Engineer: The target is a bacterial DUF2750 domain-containing protein.

Target sequence: MTKLTADIKANSELFVEETKDTQQVWGLCNEEGDWLSVDSSEFEESEVMPFWSNEADAAVHCVDEWAEFSAVMIPLDVFVEDWMITLAEDGVLVGLNWTAQLEGSEVEPSDVAKMYL

Starting nanobody: QVQLVESGGGLVQAGGSLRLSCAASGFTYRHDTDAWFRRAPGKEREFVAAIDILLGRTYYTDSVKGRFTISRDHAKNTVSLQMNSLRPEDTAVYYCARKRRAAGKLVAENFDYWGQGTRVTVSA

Predicted structure:
């Protein structure tokens, strides 16, 4: 059973809580090594890469046009130390624990990194 | 910055083998992808093989599957391409490349760093 709700702020807080516990972050990656990103709903010409704090919450999205993707684990230290830096350099925002309806936060990578200080 | 230097090119007869090596210097992010591309005379650069540093997953263009093997030595920061059962159509300049961005297909415009290339000639 998912712990994600309609409360977007609570879902973002859960992301930090669960990843600190498990040391795992989950993204969507296909068999061609392409990690899923989507157009930002808030900022034109910006992309957002979504991540989840557990596998099941990521895997529910691997259907229809996203059926080619799978939930793939990223160690938390790699996520914070490597991905947040390079996503910031690329101008890509981070989605945290988006619901099954793809509703959720779009956060600057530097702000995500600060959540773990 | 990242610098990539290829070695191991040369002349080999069809059916033979050759091993290419790429020495990387500079910082490596654990989500970087290392790859080999090649450019045959009169043609554009094409993807050959890639390896994810994080996942260790390998990717190959169809024409080299089963004949070429990409591998990476993390301690030495080197990536290699073992080329077996070589054919004359494998003749090309082979380039080592690194993709820093996570998103995007394995096509040349998504790779940020490039070596200068090493020539492979496969004679009939």
């Amino acid at each position: 059973m998912t712990k994600l709700t309609a409360d977007i702020k609570a879902n973002s807080e859960l992301f930090v809580e669960e990843t600190k516990d498990t040391q795992q972050v989950w993204g969507l990656c296909n068999e061609e090594g392409d990690w899923l990103s989507v157009d930002s709903s808030e900022f034109e010409e910006s992309e957002v890469m979504p991540f989840w704090s557990n596998e099941a919450d990521a895997a529910v999205h691997c259907v229809d046009e996203w059926a080619e993707f799978s939930a793939v684990m990223i160690p938390l230290d790699v996520f914070v130390e490597d991905w947040m830096i390079t996503l910031a350099e690329d101008g890509v925002l981070v989605g945290l624990n988006w619901t099954a309806q793809l509703e959720g936060s779009e956060v600057e990578p530097s702000d995500v990194a600060k959540m773990y200080l | 910055q990242v610098q990539l230097v290829e070695s191991g090119g040369g002349l080999v007869q069809a059916g033979g083998s050759l091993r290419l090596s790429c020495a990387a210097s500079g910082f490596t992010y654990r989500h970087d992808t290392d790859a080999w591309f090649r450019r045959a005379p009169g043609k554009e650069r094409e993807f050959v093989a890639a390896i994810d540093i994080l996942l260790g997953r390998t990717y190959y263009t169809d024409s080299v599957k089963g004949r070429f093997t990409i591998s990476r030595d993390h301690a030495k920061n080197t990536v290699s391409l073992q080329m077996n059962s070589l054919r004359p159509e494998d003749t090309a300049v082979y380039y080592c490349a690194r993709k820093r961005r996570a998103a995007g297909k394995l096509v040349a415009e998504n790779f940020d760093y490039w070596g200068q290339g090493t020539r492979v000639t496969v004679s009939a």

Analyst: All the structures and binding outcomes here are computed, and none is measured.

Engineer: Numbering sequentially along each chain, how does the binder mutation alanine 103 to tryptophan affect recognition of the target?

Analyst: Predicted recognition improves. In CDR3, Ala103 only grazes the target's Asp34, Trp35, Ser37 and Met49. Tryptophan lies against target Trp35, Met49, Trp83, Thr86 and Leu87 and hydrogen bonds to Asp90, so its large ring probably fills a mostly hydrophobic patch. Nearby contacts shift too, with binder Arg101 gaining a salt bridge to target Asp90. This variant becomes the reference, the best design so far and the one we build on.

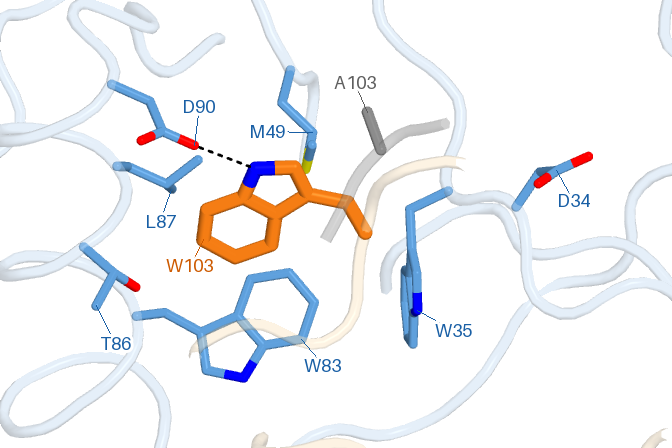
Alanine 103 to tryptophan, with the old side chain gray, the new one orange and target residues, including Trp35, Trp83 and Asp90, blue. In every panel, a dashed line is a polar contact in that particular model; only those that persist from model to model count as bonds in the text.

Engineer: Is the tryptophan 103 to serine variant predicted to bind more strongly?

Analyst: No, it is predicted to bind far more weakly, and the binder cannot be placed reliably. Serine is presumably too small and polar to cover the patch beneath the tryptophan.

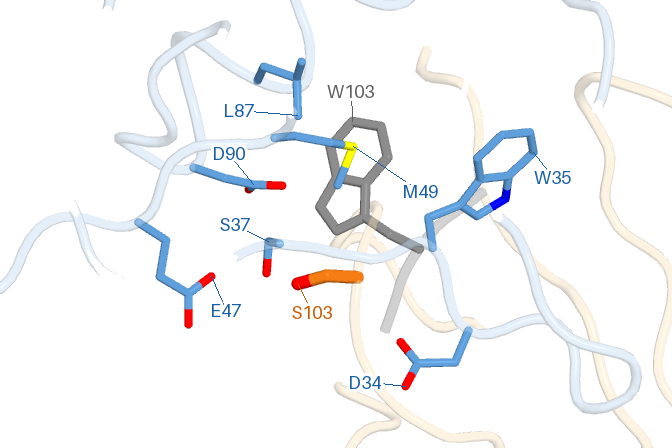
Tryptophan 103 to serine, with target Trp35, Met49, Leu87 and Asp90.

Engineer: Should I prioritize tyrosine 59 to alanine together with lysine 105 to phenylalanine?

Analyst: No, expected binding falls sharply. In the reference, CDR2's Tyr59 rests on the target loop from Glu31 to Gly33, and CDR3's Lys105 forms a salt bridge with target Asp34. The ring and the charge disappear together, and the variant has no dependable bound structure, so their effects cannot be separated.

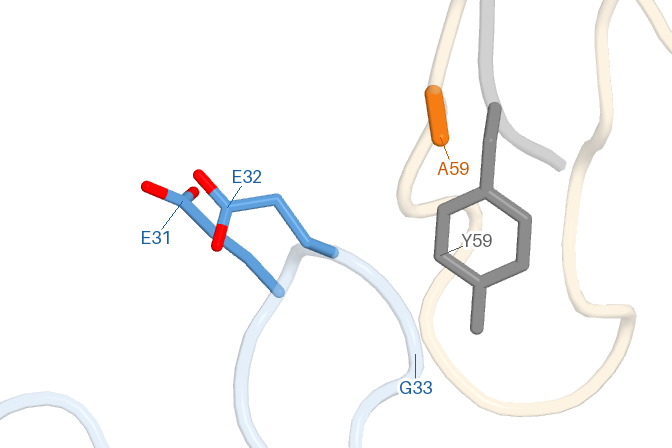
Tyrosine 59 to alanine, with target Glu31, Glu32 and Gly33.

Engineer: Where does arginine 30 to tyrosine land relative to the reference?

Analyst: Far below it in the predictions. Arg30, in CDR1, makes salt bridges to the target's Asp77, Glu81 and Asp82, plus a backbone hydrogen bond with Asp82. Tyrosine merely brushes target Val78 and Asp82. This acidic helical surface seems to call for a positive charge.

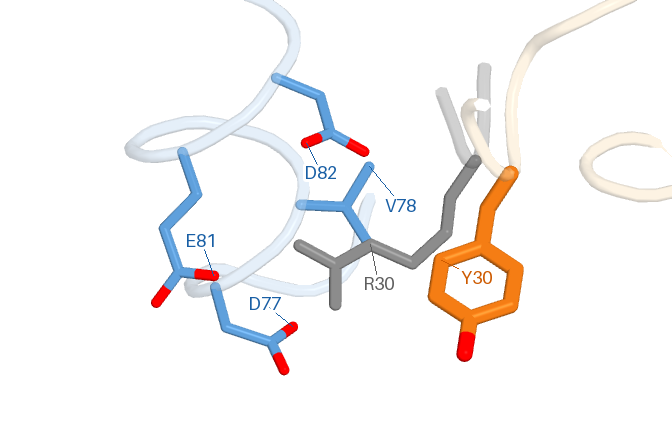
Arginine 30 to tyrosine, with target Asp77, Val78, Glu81 and Asp82.

Engineer: What does leucine 55 to tyrosine do to recognition?

Analyst: Modelled recognition improves. CDR2's Leu55 only skims the target, whereas tyrosine settles against target Trp35 and Val72 and hydrogen bonds to the backbone of Met73. That apparently outweighs losing binder Arg57's hydrogen bond to target Asn30 and binder Lys105's salt bridge. The reference now carries Tyr55 and Trp103.

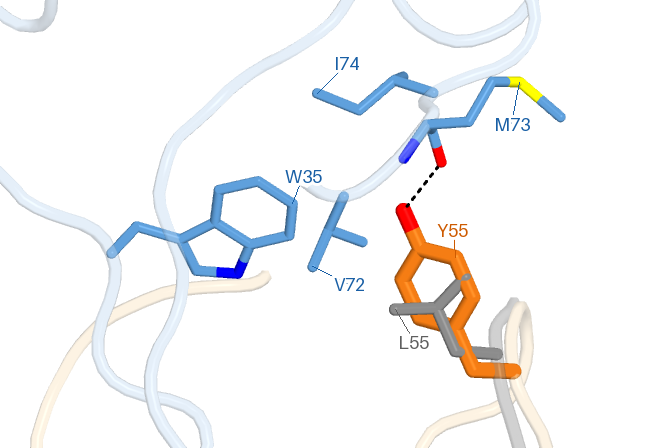
Leucine 55 to tyrosine, with target Trp35, Val72 and Met73.

Engineer: Is tyrosine 29 to glycine, paired with tryptophan 103 to phenylalanine, expected to strengthen binding?

Analyst: No, computed binding is much weaker, with no trustworthy placement. CDR1's Tyr29 leans on target Asp82 and Thr86, and glycine has no side chain to replace it. Phenylalanine stays aromatic but cannot donate Trp103's hydrogen bond to target Asp90. Either mutation, or both, could be responsible.

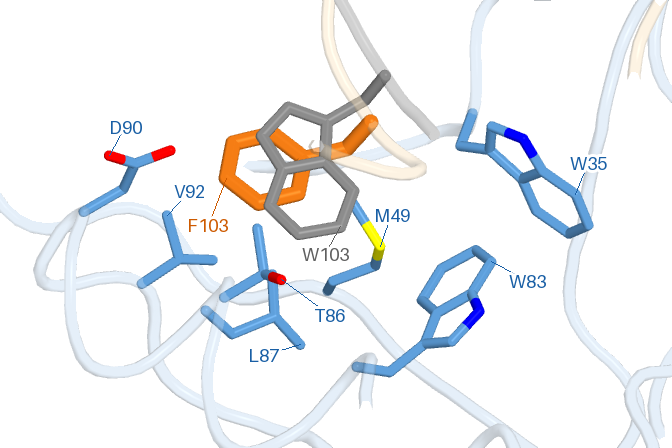
Tryptophan 103 to phenylalanine, with target Trp35, Met49, Trp83 and Asp90.

Engineer: Does leucine 54 to tyrosine deserve priority?

Analyst: No, predicted binding drops steeply. CDR2's Leu54 touches target Val78, while tyrosine meets Pro75 instead. Binder Trp103 also gains target Val92 but loses Trp83, Thr86 and its hydrogen bond to Asp90. The bulkier ring may disturb how the whole binder sits.

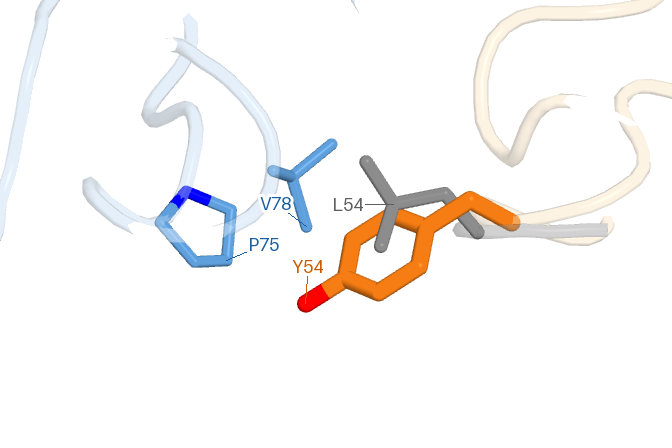
Leucine 54 to tyrosine, with target Pro75 and Val78.

Engineer: How does tyrosine 29 to methionine compare with the reference?

Analyst: It is predicted to be about on par. Methionine keeps the contact with target Asp82 and trades Thr86 for Ile85, suggesting that a flexible hydrophobic side chain can cover this helix about as well as a ring. The reference keeps Tyr29.

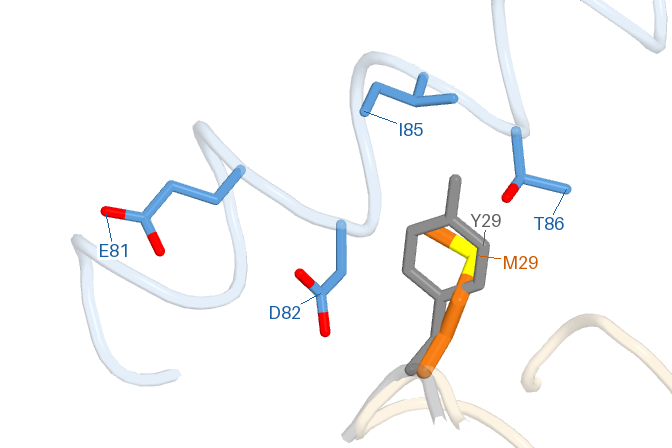
Tyrosine 29 to methionine, with target Asp82, Ile85 and Thr86.

Engineer: How does recognition respond to histidine 31 to leucine?

Analyst: Predicted recognition suffers badly. CDR1's His31 sits against target Asp82, Trp83 and Thr86 and hydrogen bonds to Thr86. Leucine retains Asp82 and Trp83, but its side chain cannot hydrogen bond. Target Asp82 also loses its contact with binder Tyr29 and its backbone hydrogen bond with binder Arg30, so a polar group here may help seat the loop.

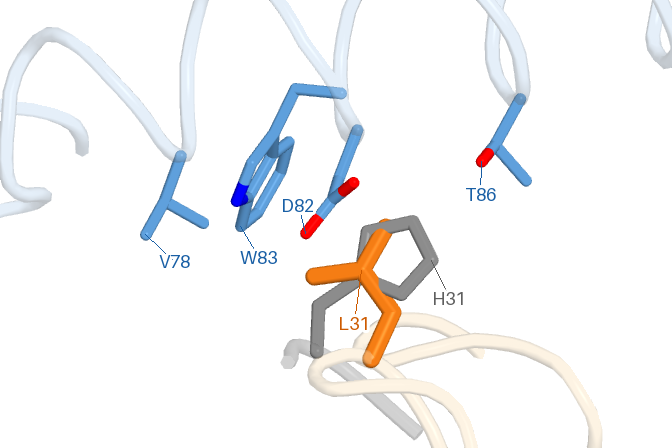
Histidine 31 to leucine, with target Asp82, Trp83 and Thr86.

Engineer: Is the tyrosine 59 to glutamate variant predicted to bind more tightly?

Analyst: No, it is predicted to bind more weakly. Tyrosine lies on target Glu32 and Gly33, while glutamate finds no lasting contact. Its negative charge is probably unwelcome beside that acidic loop, and the ring's packing is gone too.

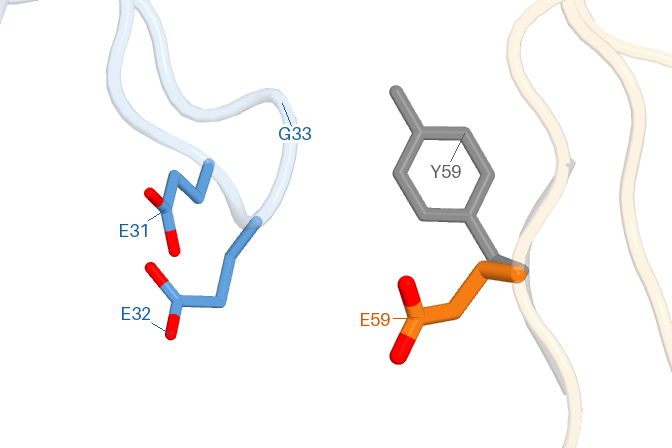
Tyrosine 59 to glutamate, with target Glu31, Glu32 and Gly33.

Engineer: Should I prioritize histidine 31 to leucine combined with tyrosine 55 to leucine?

Analyst: No, modelled binding falls a long way. Binder Leu31 touches the same target residues as histidine but lacks the hydrogen bond to Thr86. Binder Leu55 keeps target Trp35 while losing Val72 and the bond to Met73. Both losses agree with the earlier steps that isolate these positions.

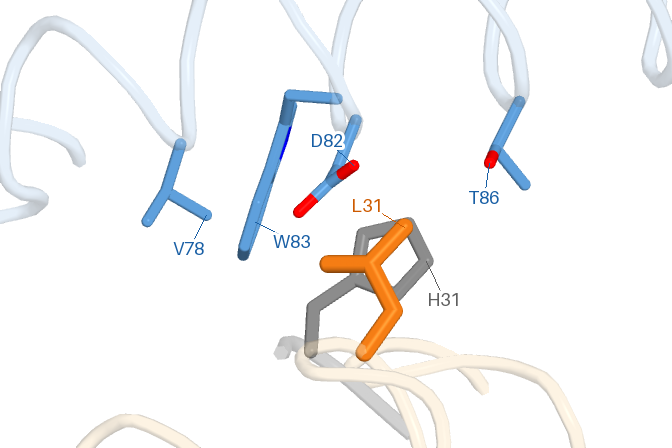
Histidine 31 to leucine, with target Val78, Asp82, Trp83 and Thr86.

Engineer: Where does tyrosine 55 to phenylalanine land?

Analyst: Far below the reference in predicted binding. The ring still meets target Trp35 and Val72, but without the hydroxyl there is no hydrogen bond to the Met73 backbone. Binder Lys105 regains its salt bridge without making up the difference, which points to the hydroxyl as central to tyrosine's advantage.

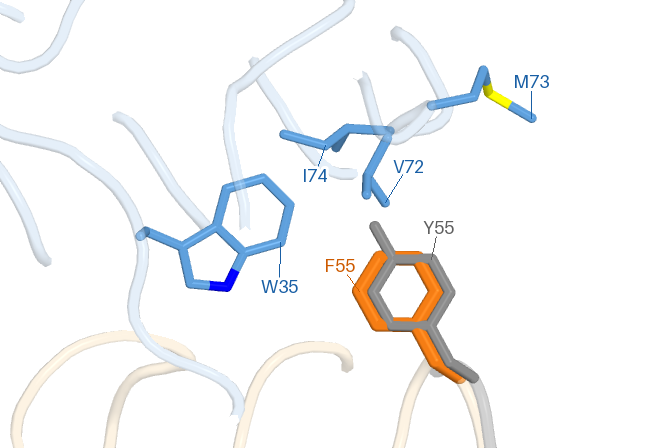
Tyrosine 55 to phenylalanine, with target Trp35, Val72 and Met73.

Engineer: What happens to recognition with histidine 31 to valine and tryptophan 103 to lysine?

Analyst: Computed recognition suffers greatly, and no reliable bound arrangement emerges. Valine cannot supply the hydrogen bond to target Thr86, and lysine puts a charge where a broad ring covers target Trp35, Met49 and Trp83. Both are plausible costs, but this step cannot apportion them.

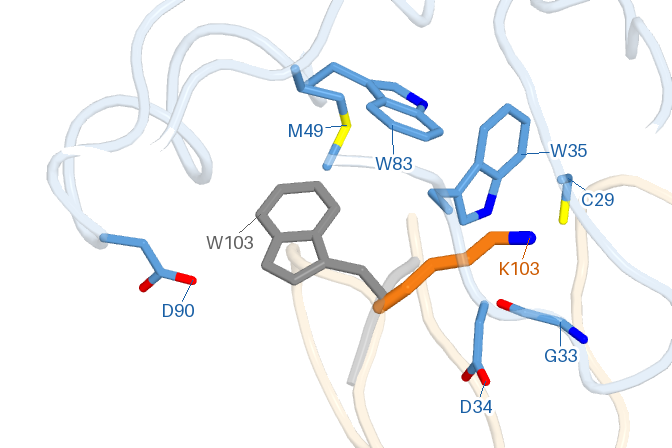
Tryptophan 103 to lysine, overlaid on the reference pose, with target Trp35, Met49, Trp83 and Asp90.

Engineer: Is stronger binding expected from arginine 30 to phenylalanine plus arginine 101 to glutamine?

Analyst: No, far weaker binding is expected, and the binder's position is uncertain. In the reference, Arg30 pairs with target Asp77, Glu81 and Asp82, while CDR3's Arg101 pairs with target Glu89 and Asp90. Neutralizing both arginines likely removes attraction to both acidic clusters, though Arg101's own share is unknown.

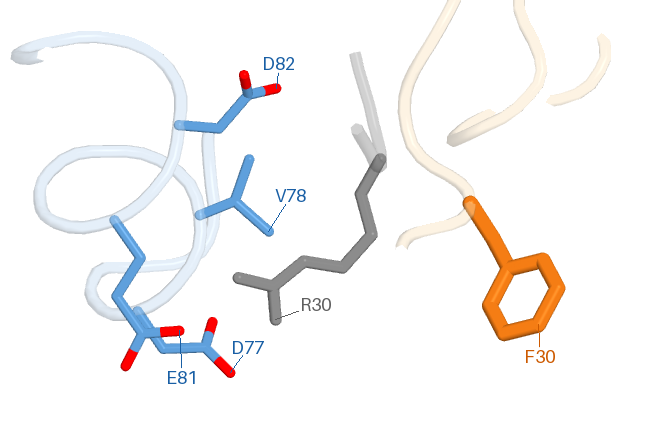
Arginine 30 to phenylalanine, with target Asp77, Glu81 and Asp82.

Engineer: Would you prioritize arginine 101 to glutamine with tryptophan 103 to asparagine?

Analyst: No, predicted binding falls heavily, without a credible complex to inspect. Glutamine cannot form the salt bridges to target Glu89 and Asp90, and asparagine offers little surface to the hydrophobic patch. The serine variant suggests that losing Trp103 could be enough by itself.

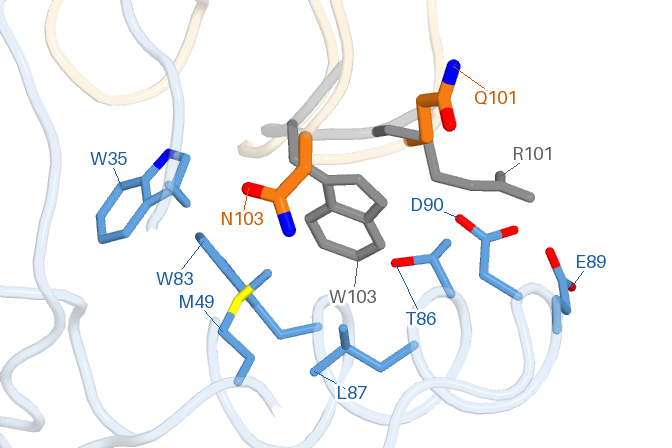
Tryptophan 103 to asparagine and arginine 101 to glutamine, overlaid on the reference pose, with target Trp35, Trp83, Glu89 and Asp90.

Engineer: Where does histidine 31 to lysine with arginine 57 to tryptophan stand against the reference?

Analyst: Above it in the predictions, so both mutations are kept. Lysine preserves histidine's contacts, including the hydrogen bond to target Thr86. In CDR2, Arg57 hardly reaches the target, whereas tryptophan rests on target Cys29 and Val72. Binder Ala102 gains a backbone-to-backbone hydrogen bond with target Trp35, while binder Arg101 loses target Asp90 and binder Tyr59 loses target Gly33. The added hydrophobic contact may help, but neither mutation can be credited alone.

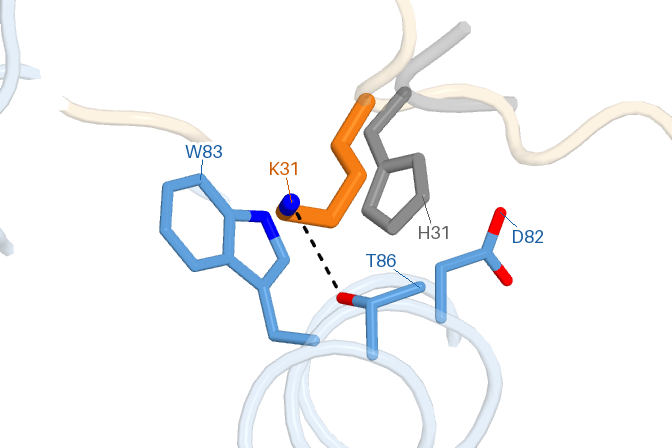
Histidine 31 to lysine, with target Asp82, Trp83 and Thr86.

Engineer: Which design ranks best overall?

Analyst: The one carrying Lys31, Tyr55, Trp57 and Trp103. Its predicted binding is far better than the starting nanobody's, and its interface is modelled with confidence.

Its sequence: QVQLVESGGGLVQAGGSLRLSCAASGFTYRKDTDAWFRRAPGKEREFVAAIDILYGWTYYTDSVKGRFTISRDHAKNTVSLQMNSLRPEDTAVYYCARKRRAWGKLVAENFDYWGQGTRVTVSA

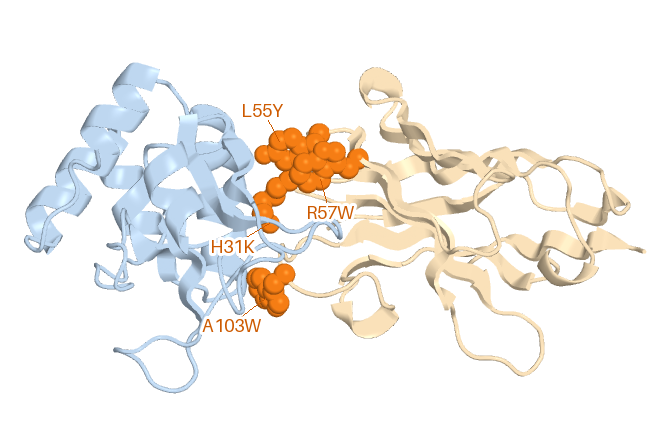
The final complex, with the target pale blue, the binder pale orange and side chains that differ from the start as orange spheres.

Engineer: What does this target want from a binder?

Analyst: The predictions favor large aromatics that both pack and hydrogen bond: tryptophan at binder position 103, by the target's hydrophobic patch and Asp90, and tyrosine at 55, reaching the target's Met73 backbone. Along the acidic helical surface, they favor arginine at binder position 30 and a hydrogen bond donor at 31, either histidine or, alongside Trp57, lysine. Binder position 29 accepts tyrosine or methionine.

On the binder, they argue against a small polar residue at 103, dropping the hydroxyl at 55, a neutral ring at 30, leucine at 31, enlarging Leu54 to tyrosine, and replacing Tyr59 with a negative charge beside the target's acidic loop.